Designing a nanobody against a bacterial Aha1-like protein

The target was a bacterial protein containing an Activator of Hsp90 ATPase homologue 1/2-like C-terminal domain, with this sequence: MDELKITTEFDVPPEQVYKAWLSSKLHSEMTGVACEISGKVGGKFRAGDGYIEGVTVELEPNRRIVQKWRSKDFPADAPDSTVEILLFPIDDDGCLFQLFHTGLPAGDGDDYLEGWEEHYLEPMREFFGEFEY

The site spanned helices, strands and loops, and mixed acidic side chains with aromatic ones. The binder was a 116-residue nanobody that faced it mainly through its CDR2 and CDR3 loops.

The starting sequence was: EVQLVESGGGLVQAGGSLGLSCSASGLTVSRNGSGWYRQAPGKQREFVARINRYGETEYADTVKGRFTISRDNAKNTVYLQMNSLKPEDTAVYYCSSVSHGIAEYWGQGTLVTVSS

Modelled complex:
Amino acid sequence: MDELKITTEFDVPPEQVYKAWLSSKLHSEMTGVACEISGKVGGKFRAGDGYIEGVTVELEPNRRIVQKWRSKDFPADAPDSTVEILLFPIDDDGCLFQLFHTGLPAGDGDDYLEGWEEHYLEPMREFFGEFEY
Amino acid sequence: EVQLVESGGGLVQAGGSLGLSCSASGLTVSRNGSGWYRQAPGKQREFVARINRYGETEYADTVKGRFTISRDNAKNTVYLQMNSLKPEDTAVYYCSSVSHGIAEYWGQGTLVTVSS
Repeated sequence: MDELKITTEFDVPPEQVYKAWLSSKLHSEMTGVACEISGKVGGKFRAGDGYIEGVTVELEPNRRIVQKWRSKDFPADAPDSTVEILLFPIDDDGCLFQLFHTGLPAGDGDDYLEGWEEHYLEPMREFFGEFEY
Repeated sequence: EVQLVESGGGLVQAGGSLGLSCSASGLTVSRNGSGWYRQAPGKQREFVARINRYGETEYADTVKGRFTISRDNAKNTVYLQMNSLKPEDTAVYYCSSVSHGIAEYWGQGTLVTVSS
């Protein structure tokens, strides 16, 4: 199995990041991919035509999200992976964002890290926007 | 920018064969999963075939044994070989590929018409 860790910051408070992650509407706008998310423990989620799917297994409001996560690109016999998101307030209006993706297929960690950066972090930085001139 | 362009659609008689191609740019089919889907008039889009980044294949029951998905890494192209075609295979066929296992992209589709 393989794993990855992402640490970054956003110029919005943790509650905005938490809300966006768990909202079908906001998550879809944030990533540019249609997503269906039941934002509760035991709730299922899927992205695209179900190429990504999983279930939310733990929530701590505005602080922590844990989801079982699977791509159809996983080997047929591979178990679901786990995505854990931790959110910490920084300064008056910011958020320290940590994402841990564990239980990935062996050898794939770096590729999924590139995918998270390209398809999530870059769009999220734009979505949460630093300013309004 | 990821682009997928299907080709090879057309009119073919029942029992015949037809090969579809999906040319990819902006992603590498050897390292990303790809698939074929189809949509008949008045019906929902349905899964046809998939090949993951490991080369493992999956087929819908309705096409198993008749269709073969493959890829050519040198041409960055995914193929669907369709044999023993039936009128029920008439549909617009769509290629898909998934960047980094996370983001799914779609082609514009190519029409396949199977006459009896």

Every structure and binding effect here came from computation, not from measurement. Residues are numbered sequentially along each chain, without an antibody numbering scheme. Each round changed the parent, meaning the best design up to that point.

Round 1. Y54D+I102A changed both loops. The binder's Tyr54, in CDR2, rested on the target's Phe74 and Pro75 and hydrogen-bonded to Asp108. Its Ile102, in CDR3, sat among target residues Trp69, Tyr112, Gly115, Trp116, His119 and Tyr120. Against the parent, the variant lost heavily on predicted affinity. No reliable complex emerged. An acid near the target's Asp108 and an underfilled aromatic pocket were both plausible causes.

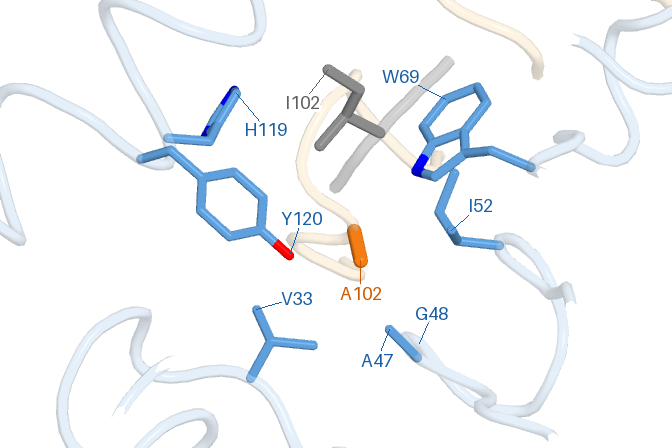
I102A near the target's Trp69, His119 and Tyr120, with the old side chain gray, the new one orange and target residues blue. Here and below, any dashes link polar atoms that lie close in one sampled model; only those that persist from model to model count as bonds in the text.

Round 2. Y54Q replaced the ring lying on the target's Phe74 and Pro75 with a flexible amide. With this change, the target was predicted to be held more weakly. Glutamine still touched Pro75 but lost Phe74 and the Asp108 hydrogen bond, and the binder's Arg53 came away from the target's Tyr112. Tyrosine apparently supplied packing and polar contact together.

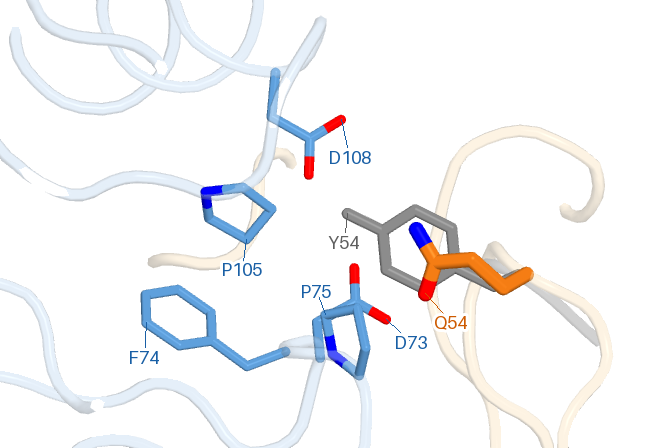
Y54Q beside the target's Phe74, Pro75 and Asp108.

Round 3. R53P changed a CDR2 arginine that formed salt bridges with the target's Asp73, Asp108 and Asp111, leaned on Tyr112 and made a backbone hydrogen bond to Asp73. Computed affinity, with the parent as reference, decreased sharply. The binder could not be placed with confidence. Proline has neither a positive charge nor a backbone NH, so it probably suited this acidic cluster poorly.

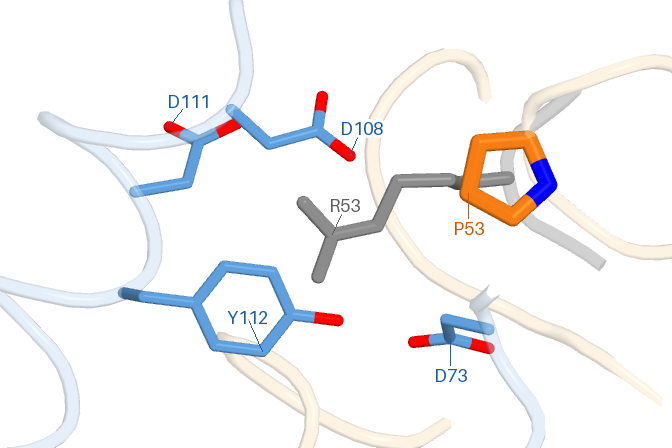
R53P with the target's Asp73, Asp108, Asp111 and Tyr112.

Round 4. Y54W put a larger aromatic where tyrosine met the target's Phe74, Pro75 and Asp108. The takeaway was that predicted binding deteriorated badly. There was no dependable structure to inspect, but tryptophan may have been too bulky, and it lacked tyrosine's hydroxyl.

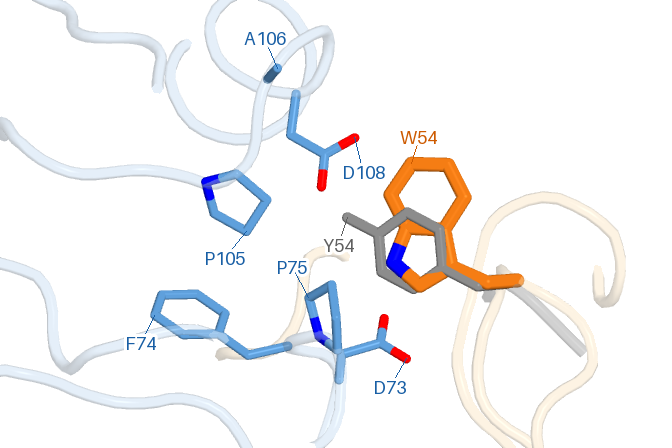
Y54W, laid onto the parent's pose, near the target's Phe74, Pro75 and Asp108.

Round 5. G33P+E56P introduced two prolines. The backbone of the binder's Gly33, in CDR1, hydrogen-bonded to the target's Asp73, while Glu56 in CDR2 bonded to the target's backbone at Ala76. The variant was expected to bind far less avidly than the parent. Its position on the target was uncertain. Either proline could have distorted its loop or broken a hydrogen bond.

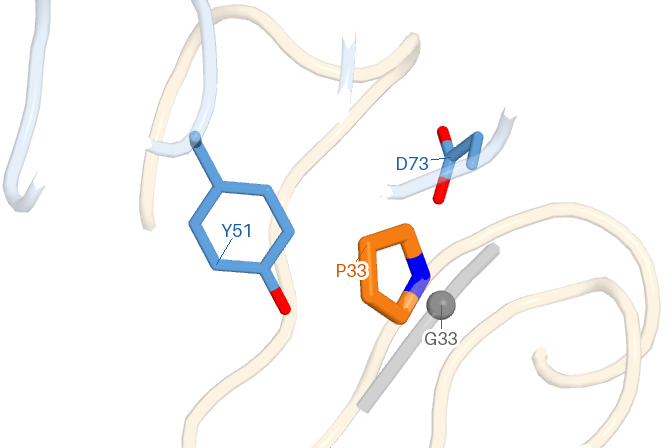
G33P near the target's Tyr51 and Asp73.

Round 6. Y54N offered a short amide in place of the tyrosine contacting the target's Phe74, Pro75 and Asp108. Modelled binding suffered severely, and no convincing complex formed. Asparagine is shorter than glutamine and perhaps preserved even less of the ring's packing.

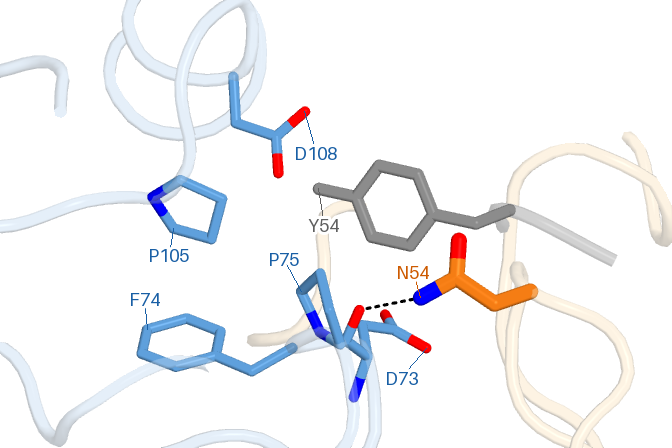
Y54N alongside the target's Phe74, Pro75 and Asp108.

Round 7. Y105F removed the hydroxyl from a CDR3 tyrosine that lay against the target's His119. Against the parent, this variant won on predicted affinity, and it became the new parent. Phenylalanine touched the same histidine, so the contacts did not explain the gain.

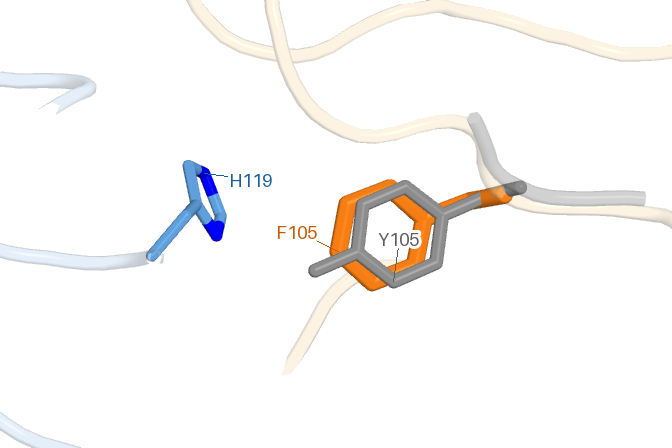
Y105F next to the target's His119.

Round 8. I102M+A103R changed neighbors in CDR3: the isoleucine in the target's aromatic pocket and the alanine touching its His119. With the pair adopted, the target was predicted to be held more tightly, and both changes were carried forward. Met102 kept the pocket contacts apart from His119, while Arg103 touched that histidine and reached the target's Val33. The binder's His100 gained a hydrogen bond to the target's Glu118, though its own Phe105 left the histidine. Flexible pocket filling or added reach and positive charge on an acidic target could have helped, but neither change was tested alone.

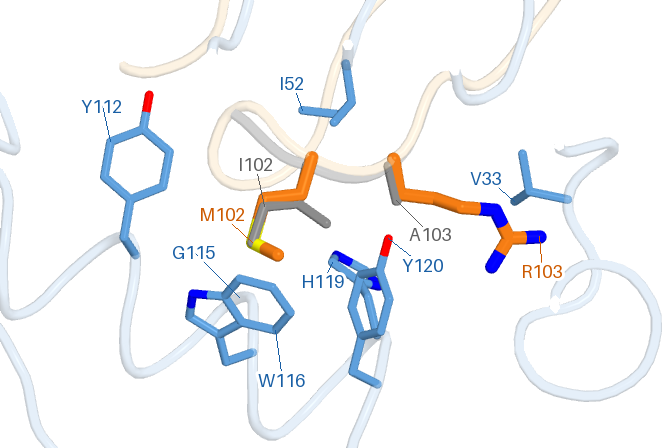
I102M+A103R among the target's Val33, Tyr112, Trp116, His119 and Tyr120.

Round 9. R53L+E56T replaced the arginine bridging the target's Asp73, Asp108 and Asp111, and the glutamate contacting its Pro75 and Ala76. Predicted affinity fell steeply relative to the parent. No trustworthy pose was found. Leucine's inability to form salt bridges was a likely cause, though the shorter threonine may have contributed.

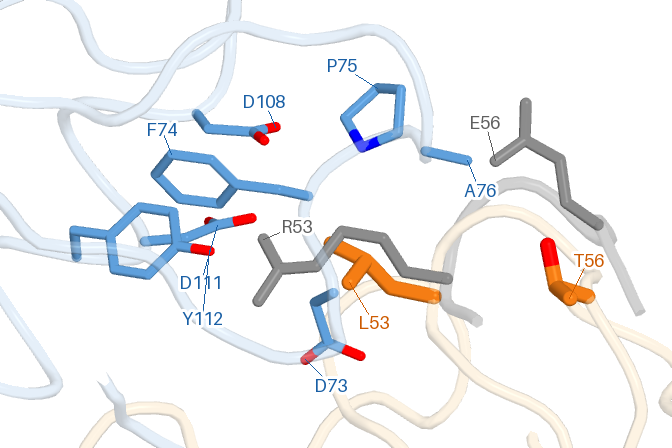
R53L+E56T with the target's Asp73, Pro75, Ala76, Asp108 and Asp111.

Round 10. R50Q+M102L changed a CDR2 arginine pressed against the target's similarly charged Lys72, along with the methionine in the pocket. The upshot was that predicted binding held roughly steady, and the parent was kept. Gln50 only grazed that lysine, and Leu102 stayed in the pocket, trading the target's Tyr112 for His119. The binder's Tyr37 gained hydrogen bonds to the target's Asp49 and Lys72, while the bond to target Glu118 disappeared. The changes may each have been neutral, or may have cancelled out.

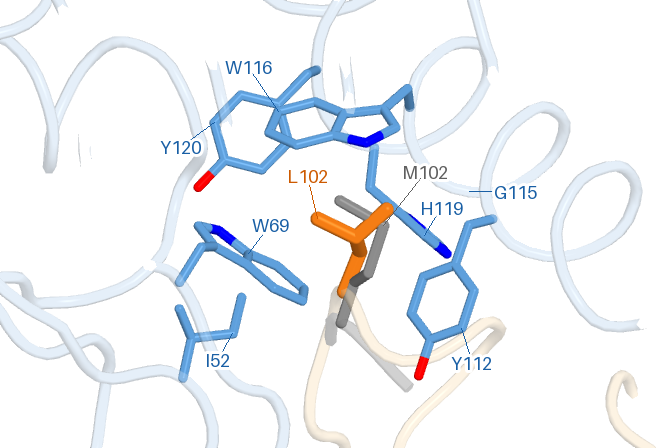
M102L amid the target's Trp69, Tyr112, Trp116, His119 and Tyr120.

Round 11. N52V+H100G altered a CDR2 asparagine resting on the target's Asp73 and a CDR3 histidine that lay along a target helix, touching Glu114 and Gly115 and hydrogen-bonding to Asp111 and Glu118. The variant was predicted to bind far less avidly than the parent. Its placement was unresolved. Both changes removed polar side chains, and glycine may also have loosened CDR3.

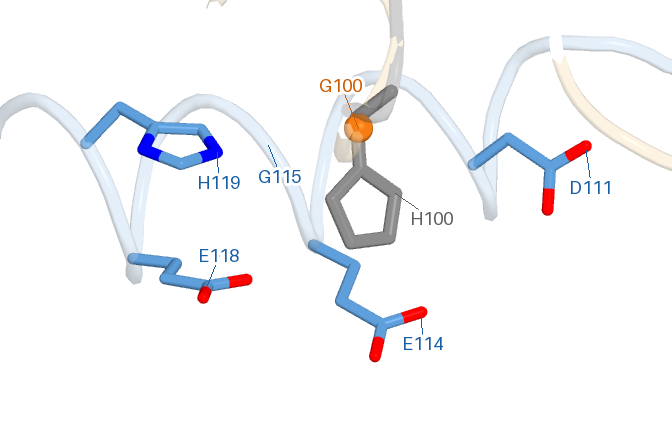
H100G beside the target's Asp111, Glu114, Gly115 and Glu118.

Round 12. H100N changed only that histidine, with its hydrogen bonds to the target's Asp111 and Glu118. Here, computed binding suffered. Asparagine still bonded to the backbone of Asp111 and touched Gly115, but lost the bonds to both acidic side chains and the contact with Glu114. Histidine's ring seemed to span the helix better than a small amide.

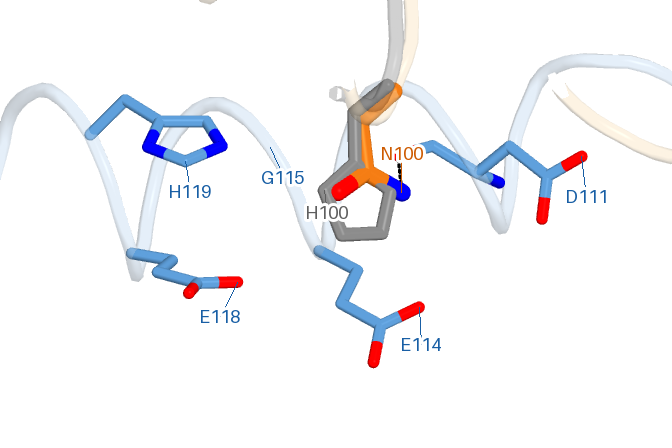
H100N with the target's Asp111, Glu114, Gly115 and Glu118.

Round 13. E104P replaced a CDR3 glutamate that leaned on the target's Tyr51 and hydrogen-bonded to the backbone of Asp49. Against the parent, the variant won on predicted affinity by a wide margin and was carried forward. Proline settled against the target's Val33 and Gly48. The binder's Arg50, Asn52 and Tyr54 gained contacts with the target's Tyr51, Lys72 and Asp73, respectively, while binder residues Gly33 and Met102 let go of target Asp73 and Tyr120. Proline plausibly stiffened the loop while removing a negative charge from an acidic neighborhood.

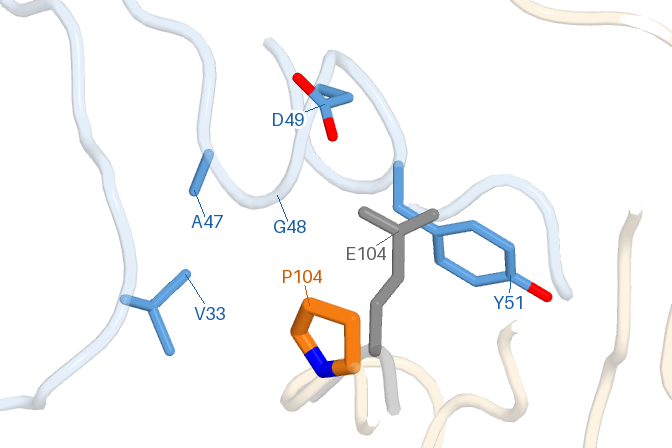
E104P near the target's Val33, Gly48, Asp49 and Tyr51.

Round 14. Y54R put a positive charge where tyrosine now touched the target's Asp73, Phe74 and Pro75 and bonded to Asp108. With arginine there, the target was expected to be held more weakly. It formed a salt bridge with Asp108 and a hydrogen bond to the Asp73 backbone, but lost the packing against Asp73 and Phe74. The binder's Asn52, Arg53 and His100 also shed contacts. Matching charge apparently did not make up for the ring's fit.

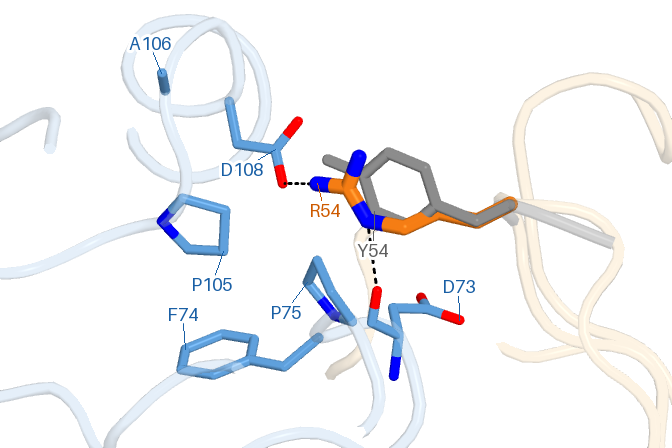
Y54R beside the target's Asp73, Phe74, Pro75 and Asp108.

Round 15. E56R reversed the charge of the glutamate that rested on the target's Pro75 and bonded to its Ala76 backbone. Modelled affinity decreased greatly from the parent's. Arginine merely brushed Pro75 and lost the hydrogen bond, and the binder's Arg50 and Asn52 lost contacts with the target's Lys72. Glutamate probably accepted a bond from a backbone NH, which arginine's side chain cannot do, however acidic the target is overall.

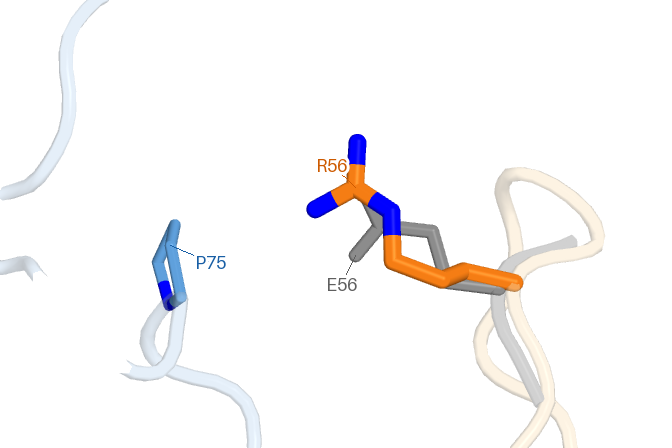
E56R near the target's Pro75, with the parent laid onto the new pose.

Round 16. G101L added a side chain to a CDR3 glycine whose backbone hydrogen-bonded to the target's Ser71. The takeaway was that predicted binding deteriorated. The backbone bond moved to the target's Tyr51, and leucine pressed against Asp73, Asp111 and Tyr112. The binder's Arg31 gained a salt bridge to target Asp111, but binder Arg53 lost its bridge to Asp73. Despite the added contacts, a greasy group may have crowded this charged cluster.

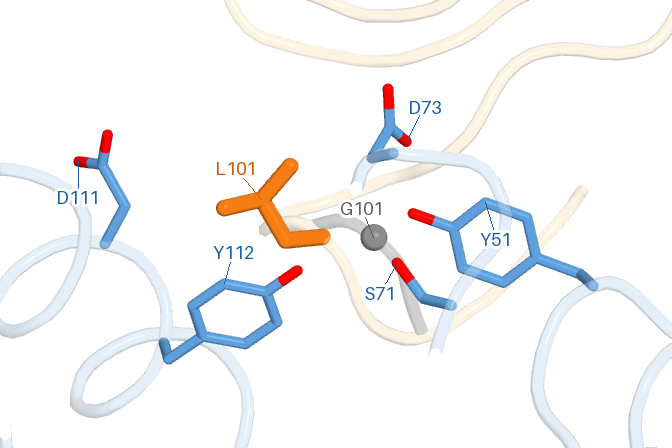
G101L among the target's Tyr51, Ser71, Asp73, Asp111 and Tyr112.

Round 17. V98A+P104A trimmed two CDR3 residues, the valine on the target's Tyr51 and the proline on its Val33 and Gly48. The variant was predicted to bind much less avidly than the parent. Ala98 still reached the tyrosine, while Ala104 exchanged proline's packing for a backbone hydrogen bond with the target's Gly48. The binder's Asn52 lost its bonds to the target's backbone at Lys72 and Phe74. This fitted a role for proline's rigidity, although losing valine's bulk could also have mattered.

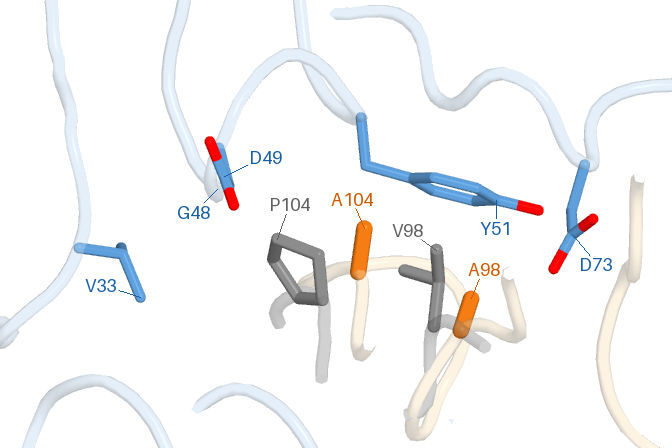
V98A+P104A with the target's Val33, Gly48 and Tyr51.

The best design was the one from round 13. It carried I102M+A103R+E104P+Y105F, all in CDR3, and was predicted to bind far better than the start, in a confidently modelled complex.

Its sequence was: EVQLVESGGGLVQAGGSLGLSCSASGLTVSRNGSGWYRQAPGKQREFVARINRYGETEYADTVKGRFTISRDNAKNTVYLQMNSLKPEDTAVYYCSSVSHGMRPFWGQGTLVTVSS

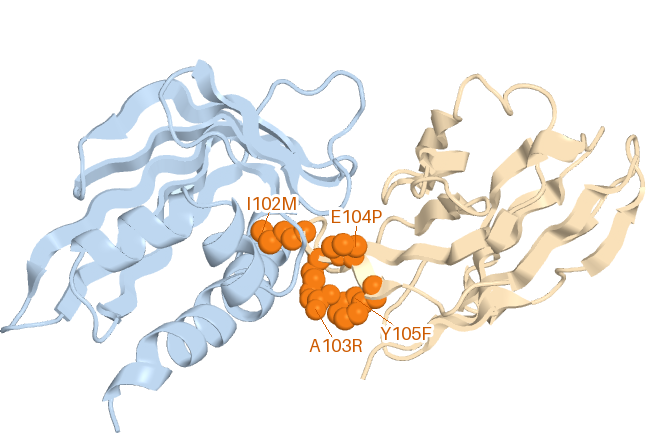
The whole final complex, with the target pale blue, the binder pale orange and side chains that differ from the start as orange spheres.

In the binder's CDR2, the predictions favored Arg53 to meet the target's Asp73, Asp108 and Asp111, and Tyr54 to cover target Phe74 and Pro75 while bonding to Asp108. They also favored a hydrogen-bond acceptor, Glu56, facing the target's Ala76 backbone. The binder's Asn52 added bonds to the same target loop, though it was never changed alone.

In CDR3, they favored His100 along the target's acidic helix, a compact Gly101, and a sizeable hydrophobic residue such as methionine at position 102, against the target's Ile52, Trp69, Gly115 and Trp116. Binder Arg103, which arrived with that methionine, lay on target Val33 and His119. Proline at binder position 104, against target Val33 and Gly48, brought the largest predicted gain, and phenylalanine was preferred to tyrosine at 105 without any final contact to explain it.

The predictions argued against replacing the binder's Arg53 or Tyr54, shrinking its His100 or adding bulk at its Gly101. They also argued against adding positive charge simply because the target was acidic: arginine at binder positions 54 and 56 fared worse than the residues that already fitted there.